An exposed strand edge offers a binder backbone hydrogen bonds, but water competes for them, and the side chains around them must also be accommodated. This site, on a conserved secreted protein from Cyanobacteriota, sets such an edge among aromatic and acidic residues, beside a helix bearing both positive and negative charges.

Target sequence: MLKPTVLGLLILSTILLTHAQAAQRYGAIAISQSGDWGVTTNYLSVDSAEREALRSCGDVNCSIRVSFRGCGAIAERDRTLAWGVASSSVRARDQALRALEGQGEILAEVCNQAN

Starting minibinder, 94 residues: MRFNQAIRLFLGPEEGPPYLYQKNIAHRIRLDNGESRKLEVDFYVYEDEDGELYVKPVIKEYPEDLTEEEREKIEERIREEAEDILEEAEEIER

Predicted starting complex, target first:
């Protein structure tokens, strides 16, 4: 049987490690040339964020464009999609619109929860 | 608020036990008439008293003026997304 002191250290270490991993959140952006898209946030791993972004995008031609920890955005101009990622939603949106020469409409603008 | 009203449709976190995780999915859905809409859903993962996990979707932006068939397709897609989230959560917690 573990001593109470050792058990306490194991429980505390597990709580701290789990909290650190649970606090780190990831998102992903998937886009297809057919104009389908999917965005995920608040996932605990990049792999799961990307898998769900591809699935929600839904097209066989969907591909991951980026994974991110801050914010992401998708914009559209004349059926052309672009994306942006940054530490803030405003900057992610601006990056997406800049890729479309400053024209277009924001389709999604999302952020992961901060630690 | 309008946001709070959407939460009540799917049992928001204010009226249930504390949730373990929250995930967000947003994507384009295409309607039968060729139009597109945005679907955005928060998914909350809970643990009941027996230790079983479950997922409740809370729609943040629900398209308006849908036909019954379109509504059924969207609800099925949300259910599929919730099932995937539940599977991932069970892998993490188990």
């Amino acid at each position: 049987m573990l001593k109470p002191t050792v058990l306490g250290l194991l429980i505390l270490s597990t709580i701290l490690l789990t909290h650190a991993q649970a606090a780190q959140r990831y998102g992903a952006i998937a886009i297809s040339q057919s104009g389908d898209w999917g965005v995920t946030t608040n996932y605990l791993s990049v792999d799961s964020a990307e898998r769900e972004a591809l699935r929600s995008c839904g097209d066989v031609n969907c591909s991951i464009r980026v994974s991110f920890r801050g914010c992401g955005a998708i914009a559209e101009r004349d059926r052309t999609l672009a994306w942006g990622v940054a530490s803030s939603s405003v900057r992610a949106r601006d990056q997406a619109l800049r890729a479309l020469e400053g024209q277009g409409e924001i389709l999604a603008e999302v952020c992961n929860q901060a630690n | 608020m309008r946001f709070n009203q959407a939460i009540r449709l799917f049992l928001g976190p204010e009226e249930g036990p504390p949730y373990l995780y929250q995930k967000n999915i947003a994507h384009r859905i295409r309607l039968d008439n060729g139009e597109s809409r945005k679907l955005e859903v928060d998914f909350y993962v809970y643990e009941d008293e027996d230790g079983e996990l479950y997922v409740k979707p809370v729609i943040k932006e629900y398209p308006e003026d849908l036909t019954e068939e379109e509504r059924e397709k969207i609800e099925e897609r949300i259910r599929e997304e919730a099932e995937d989230i539940l599977e991932e959560a069970e892998e993490i917690e188990r």

All structures and effects on binding described here are computed, not measured in a laboratory. The binder's first strand pairs with target Trp37, Val39 and Thr41, while its second helix lies along the target helix. Each variant is built on and compared with the baseline, the best design so far. Residues belong to the binder unless marked as the target's.

## Variant 1

With N24D and D84E, predicted affinity decreases. In the baseline, Asn24 pairs with the backbone of target Thr41, and helix residue Asp84 forms a salt bridge with target Arg55 near target Glu52. The variant cannot be placed reliably, so the cause remains open.

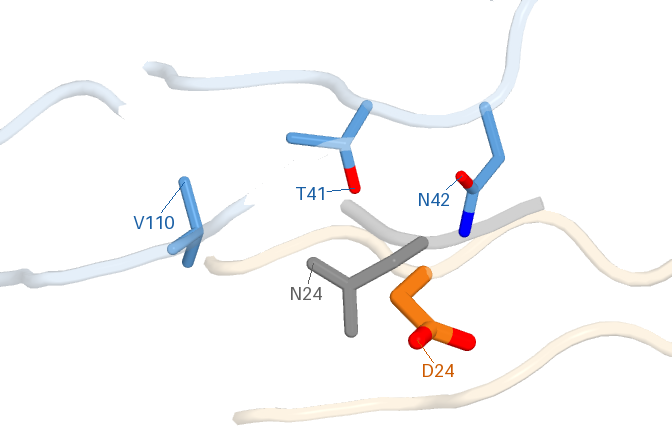
N24D laid onto the baseline pose near target Thr41 and Asn42, with the old side chain gray, the new orange and target residues blue. Throughout, dashed lines are the polar contacts of just the one model drawn; the text goes by what most predictions agree on, which may be fewer bonds.

## Variant 2

I25T, R28V and E80F send computed binding sharply down. Ile25 and Glu80 only graze the target, whereas strand residue Arg28 engages target Gly35, Trp37 and Glu76. No dependable pose emerges, but valine cannot replace the salt bridge to target Glu76, a plausible cost.

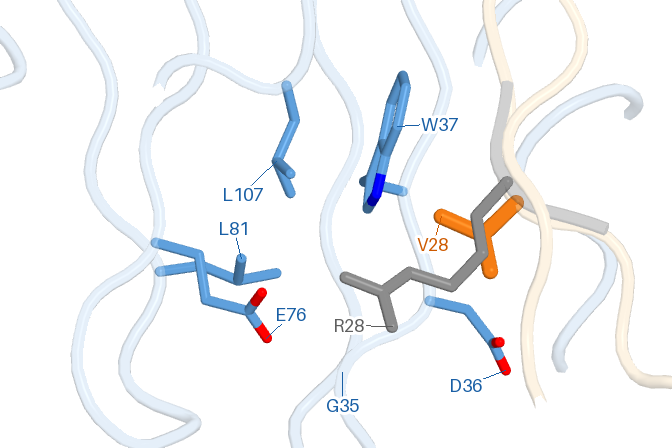
R28V beside target Gly35, Trp37 and Glu76.

## Variant 3

A26Q makes predicted binding much stronger and enters the baseline. Gln26 keeps alanine's backbone bond to target Val39 and also rests against target Trp37, suggesting that its extra reach usefully covers the indole ring. Along the strand, Gln22 gains hydrogen bonds to target Asn42, and Ile25 meets target Glu52.

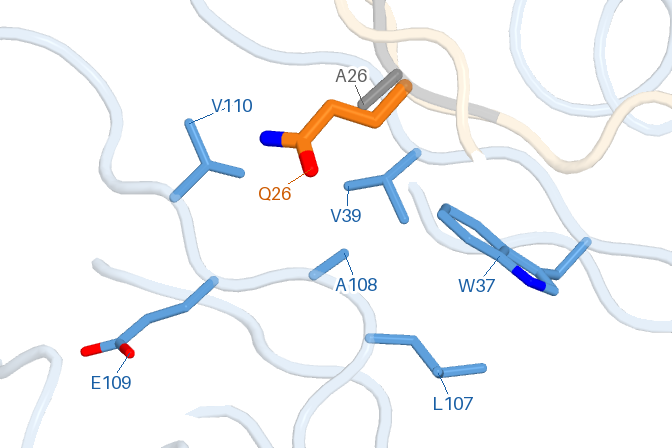
A26Q beside target Trp37 and Val39.

## Variant 4

The combination Q22N, N24L and R28Y falls far behind in the prediction. The original strand residues bond to target Asn42, Thr41 and Trp37, respectively, and Arg28 also supplies a positive charge. Without a trustworthy pose, the loss cannot be apportioned.

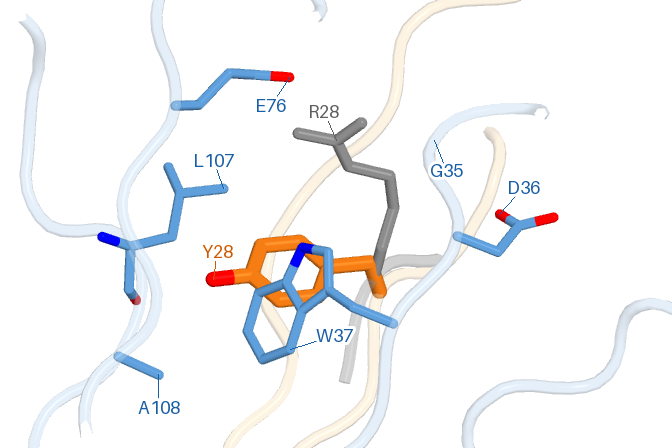
R28Y laid onto the baseline pose near target Trp37 and Glu76.

## Variant 5

Together, Q26V, E80F and E81L greatly underperform in silico. Placement is uncertain, but giving up Gln26's reach toward target Trp37 and Glu80's salt bridge to target Arg55 may outweigh relieving repulsion between Glu81 and target Glu52.

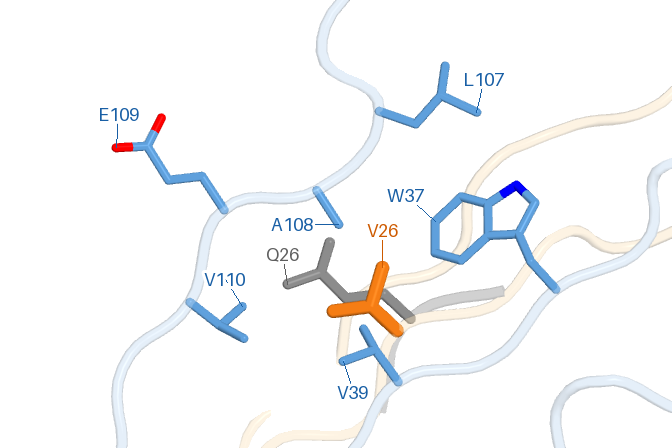
Q26V beside target Trp37 and Val39.

## Variant 6

Predicted affinity decreases steeply with E88D alone. Helix residue Glu88 hydrogen-bonds to target Ser48. Aspartate keeps the charge but is one methylene shorter, which may fit poorly in this baseline, although no reliable pose confirms that.

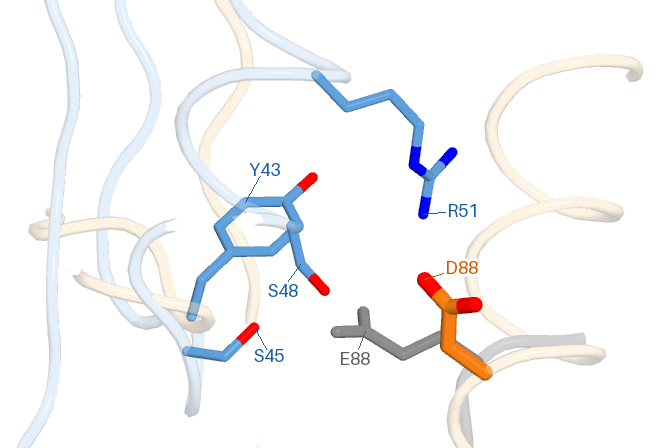
E88D laid onto the baseline pose near target Ser45 and Ser48.

## Variant 7

K23Y and H27R come out ahead in the prediction and are carried forward. Lys23 contacts target Tyr43, while Tyr23 also covers target Asn42; Arg27, like histidine, lies against target Ser56. On the helix, Glu81 gains a hydrogen bond to that serine and Ile85 meets target Tyr43. The broader aromatic surface may help, but neither edit is isolated.

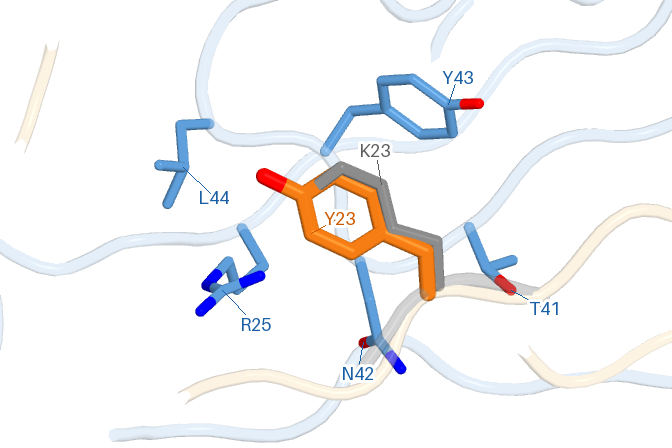
K23Y beside target Asn42 and Tyr43.

## Variant 8

R28Y by itself leaves predicted binding far weaker. Arg28 bonds to the backbones of target Gly35 and Trp37, lies against that tryptophan and pairs with target Glu76. The variant has no credible pose, suggesting that a neutral ring cannot substitute for arginine's charge and hydrogen-bond donors.

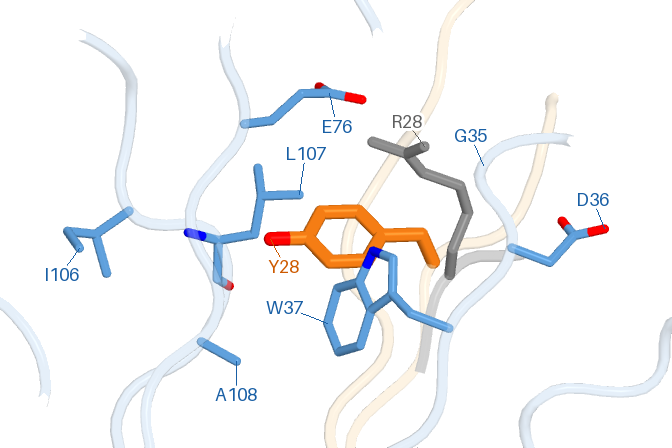
R28Y laid onto the baseline pose near target Gly35, Trp37 and Glu76.

## Variant 9

Computed binding goes far down with Q26K, R28V and I92Y. Two residues that contact target Trp37 change at once, and a bulky ring replaces Ile92 beside target Leu44. The new contacts are unresolved, though losing Arg28 probably contributes.

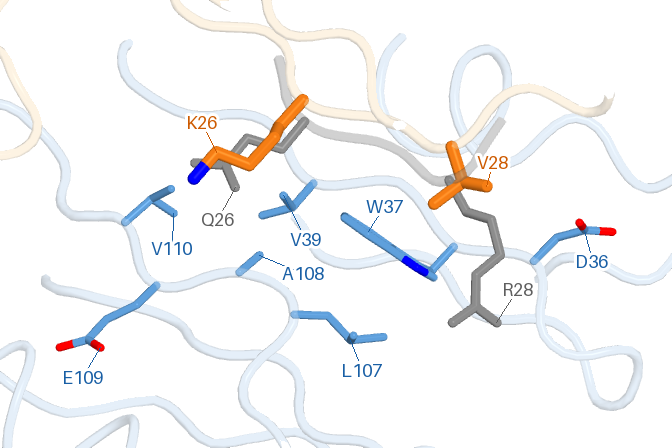
Q26K and R28V beside target Trp37 and Val39.

## Variant 10

Q22L and E88I leave predicted affinity essentially unchanged and are not kept. Leu22 retains the backbone bond to target Asn42 but loses glutamine's bond to target Gln113. Ile88 trades hydrogen bonds to target Leu44 and Ser48 for packing against target Tyr43, Ser48 and Glu52, perhaps an even exchange.

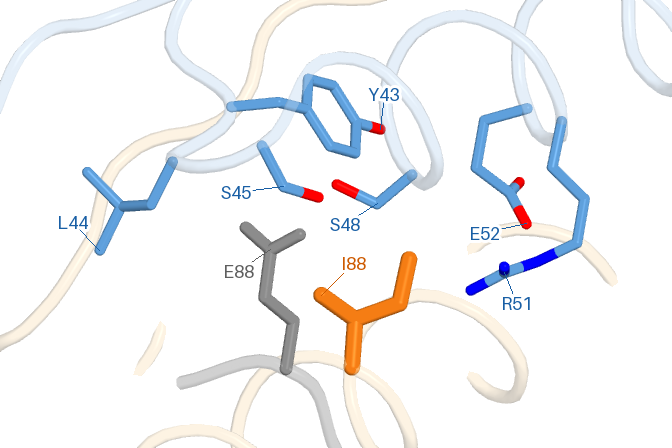
E88I beside target Tyr43, Ser48 and Glu52.

## Variant 11

With E81S, E88D and I92T, predicted affinity increases, and these helix edits join the baseline. Ser81 hydrogen-bonds to target Glu52 instead of target Ser56, removing a negative charge near that acid. Asp88 preserves glutamate's contacts, adds a bond to the backbone of target Ser45 and nestles against target Ser48. Thr92 still touches target Leu44. Since E88D alone fares poorly in an earlier baseline, its value apparently depends on the surrounding residues.

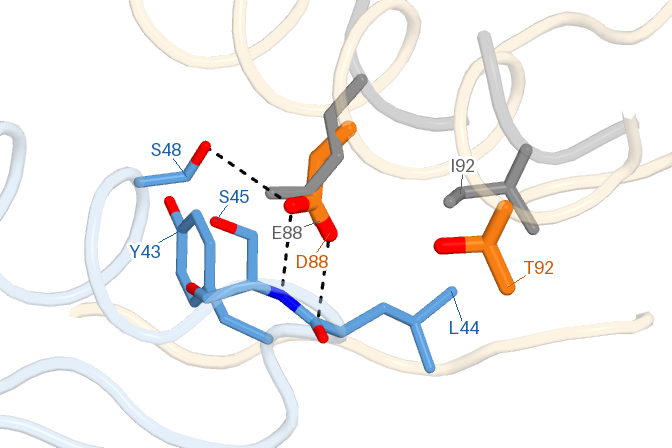
E88D and I92T beside target Leu44, Ser45 and Ser48.

## Variant 12

Y23L, R28P and R30L underperform heavily in silico. Leu23 keeps tyrosine's partners, so the damage probably lies farther along the strand. Proline, lacking an amide hydrogen and a charge, loses the bonds to target Gly35, Trp37 and Glu76, retaining only packing. Leu30 forfeits arginine's links to target Ser34 and Asp36.

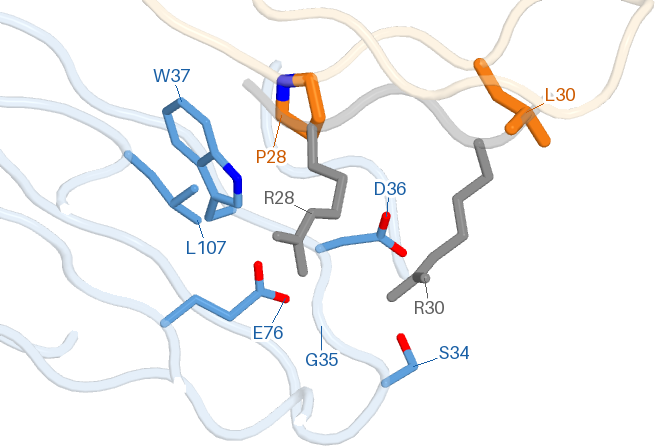
R28P and R30L beside target Ser34, Asp36, Trp37 and Glu76.

## Variant 13

Predicted binding is weaker with R27H and K38Y. His27 still touches target Ser56. On the second strand, Tyr38 stays against target Trp37 but lacks lysine's hydrogen bond to the backbone of target Leu107. That loss, the reversal of H27R, or both may be responsible.

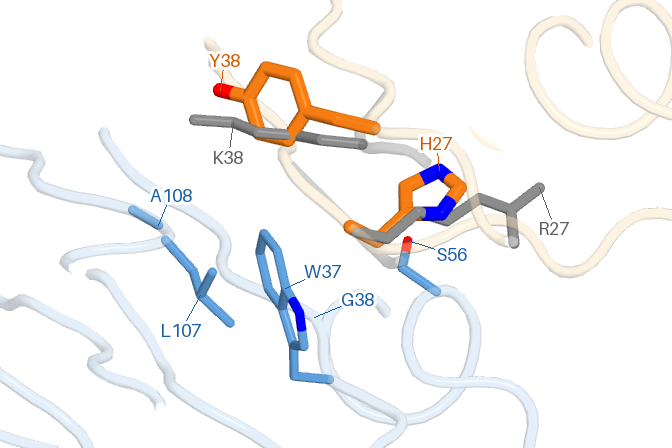
R27H and K38Y beside target Trp37, Ser56 and Leu107.

## Variant 14

S81I holds computed binding about level, and the baseline keeps serine. Packing replaces the hydrogen bond to target Glu52, while Ile25 gains contact with target Tyr43 and Asp88 loses target Leu44. These changes may roughly cancel.

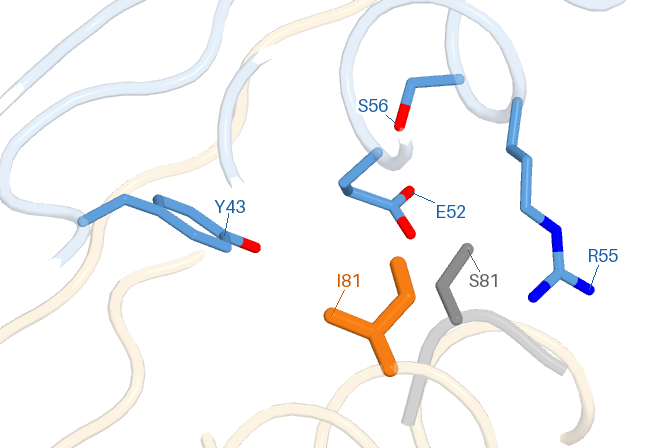
S81I beside target Glu52 and Ser56.

## Variant 15

Y21W, R30H and I85N come out behind in the prediction. Trp21 keeps target Leu44 but loses target Arg25. His30 hydrogen-bonds to target Asp36 in place of a salt bridge and releases target Ser34, while Asn85 adds a bond to target Tyr43. The binder also shifts, and Asp88 loses its bonds to the target backbone, so the cost may be distributed.

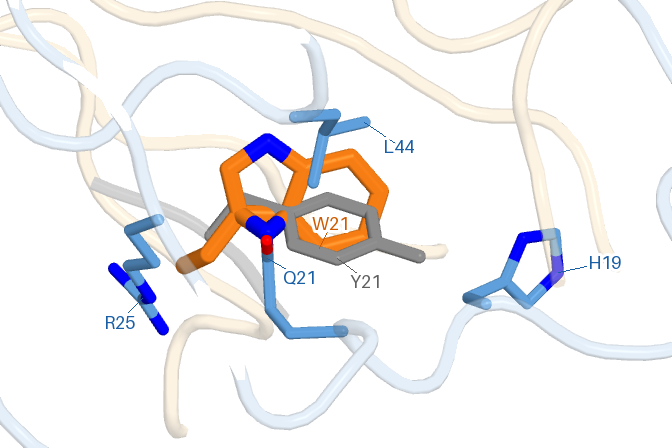
Y21W near target Arg25 and Leu44, with the old binder laid onto the new pose.

## Variant 16

A large decrease in predicted affinity follows Q22I, I25A and R27I. Their positions' contacts with target Asn42, Glu52 and Ser56 become marginal, and the unedited Arg28 loses its hold on target Gly35 and Trp37. The strand seems to seat as a unit, letting local changes spread.

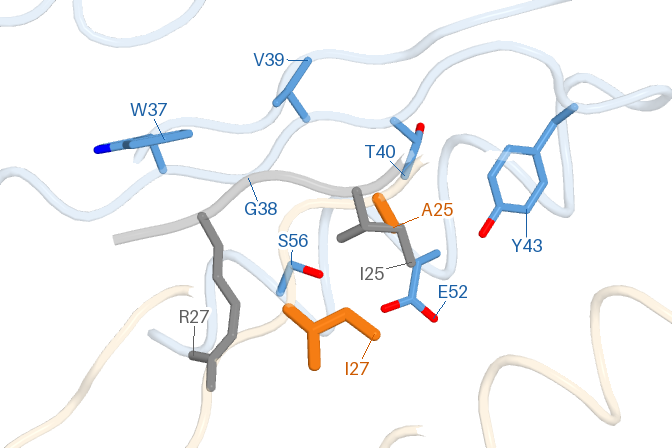
I25A and R27I beside target Thr40, Glu52 and Ser56.

## Variant 17

Computed binding goes down with Q22V, I25Y and D88E. Val22 preserves the backbone bond to target Asn42, and Tyr25 adds contact with target Thr40. However, Glu88 lacks aspartate's bond to target Ser45, and Glu80 loses its salt bridge to target Arg55, possibly outweighing the added packing.

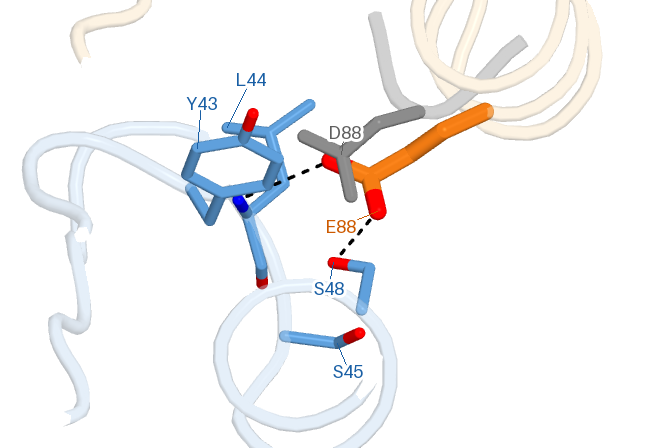
D88E beside target Leu44, Ser45 and Ser48.

## Variant 18

R28A, E80I and D88T underperform in silico. The salt bridges to target Glu76 and Arg55 from positions 28 and 80 disappear, and Thr88 loses aspartate's hydrogen bonds. Ala28 still pairs with the backbone of target Trp37, which may limit the damage.

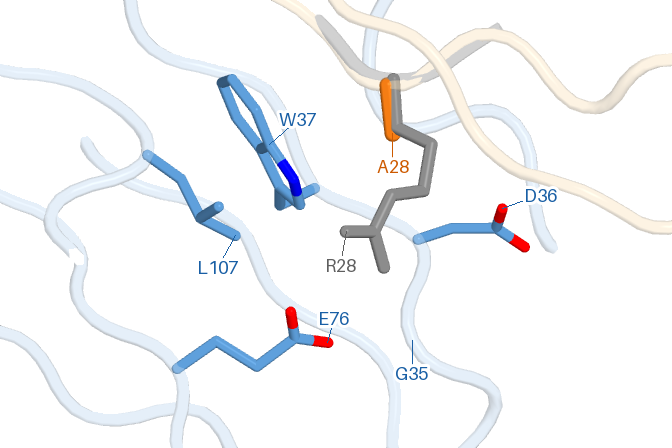
R28A beside target Trp37 and Glu76.

## Variant 19

Predicted binding is much weaker with R28P, E80Y and D88N. The same salt bridges vanish, and Asn88 bonds only to target Ser48. Unlike alanine, proline also breaks backbone pairing with target Trp37, a plausible reason for the larger drop.

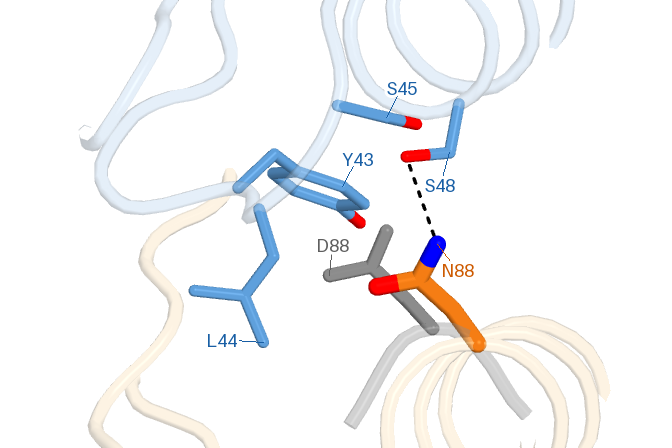
D88N beside target Leu44, Ser45 and Ser48.

## What the predictions favor

Variant 11 is the best design, far ahead of the start in the prediction and with a confidently modelled interface. It carries K23Y, A26Q, H27R, E81S, E88D and I92T.

Final sequence: MRFNQAIRLFLGPEEGPPYLYQYNIQRRIRLDNGESRKLEVDFYVYEDEDGELYVKPVIKEYPEDLTEEEREKIEERIRESAEDILEDAEETER

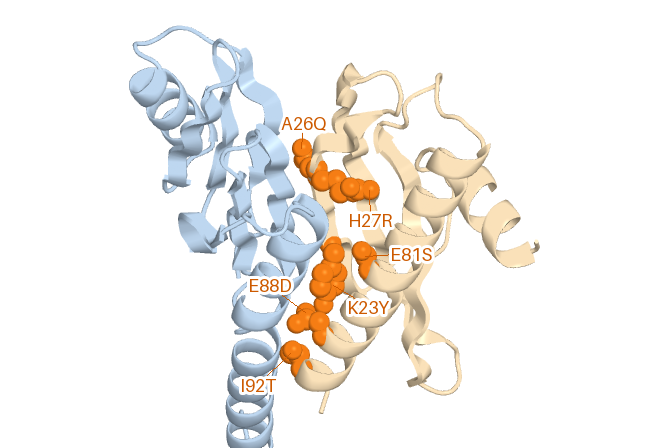
The final complex, with the target pale blue, the binder pale orange and side chains that differ from the start as orange spheres.

The predictions favor a strand whose positions 24, 26 and 28 pair with target Thr41, Val39 and Trp37. Gln26 against target Trp37 and Arg28 reaching target Glu76 have the clearest support, from single edits. Combined edits suggest keeping Tyr23 against target Asn42 and Tyr43, Arg27 at target Ser56, Arg30 at target Asp36 and Lys38 at target Leu107.

On the helix, position 81 accepts neutral serine or isoleucine beside target Glu52, while Glu80 and Asp84 complement target Arg55. Asp88 suits target Leu44, Ser45 and Ser48 in the design containing Ser81 and Thr92, but should not be assumed to transfer alone. The predictions disfavor replacing Arg28, especially with a residue that interrupts backbone pairing, and trimming several of the strand's contacting side chains at once.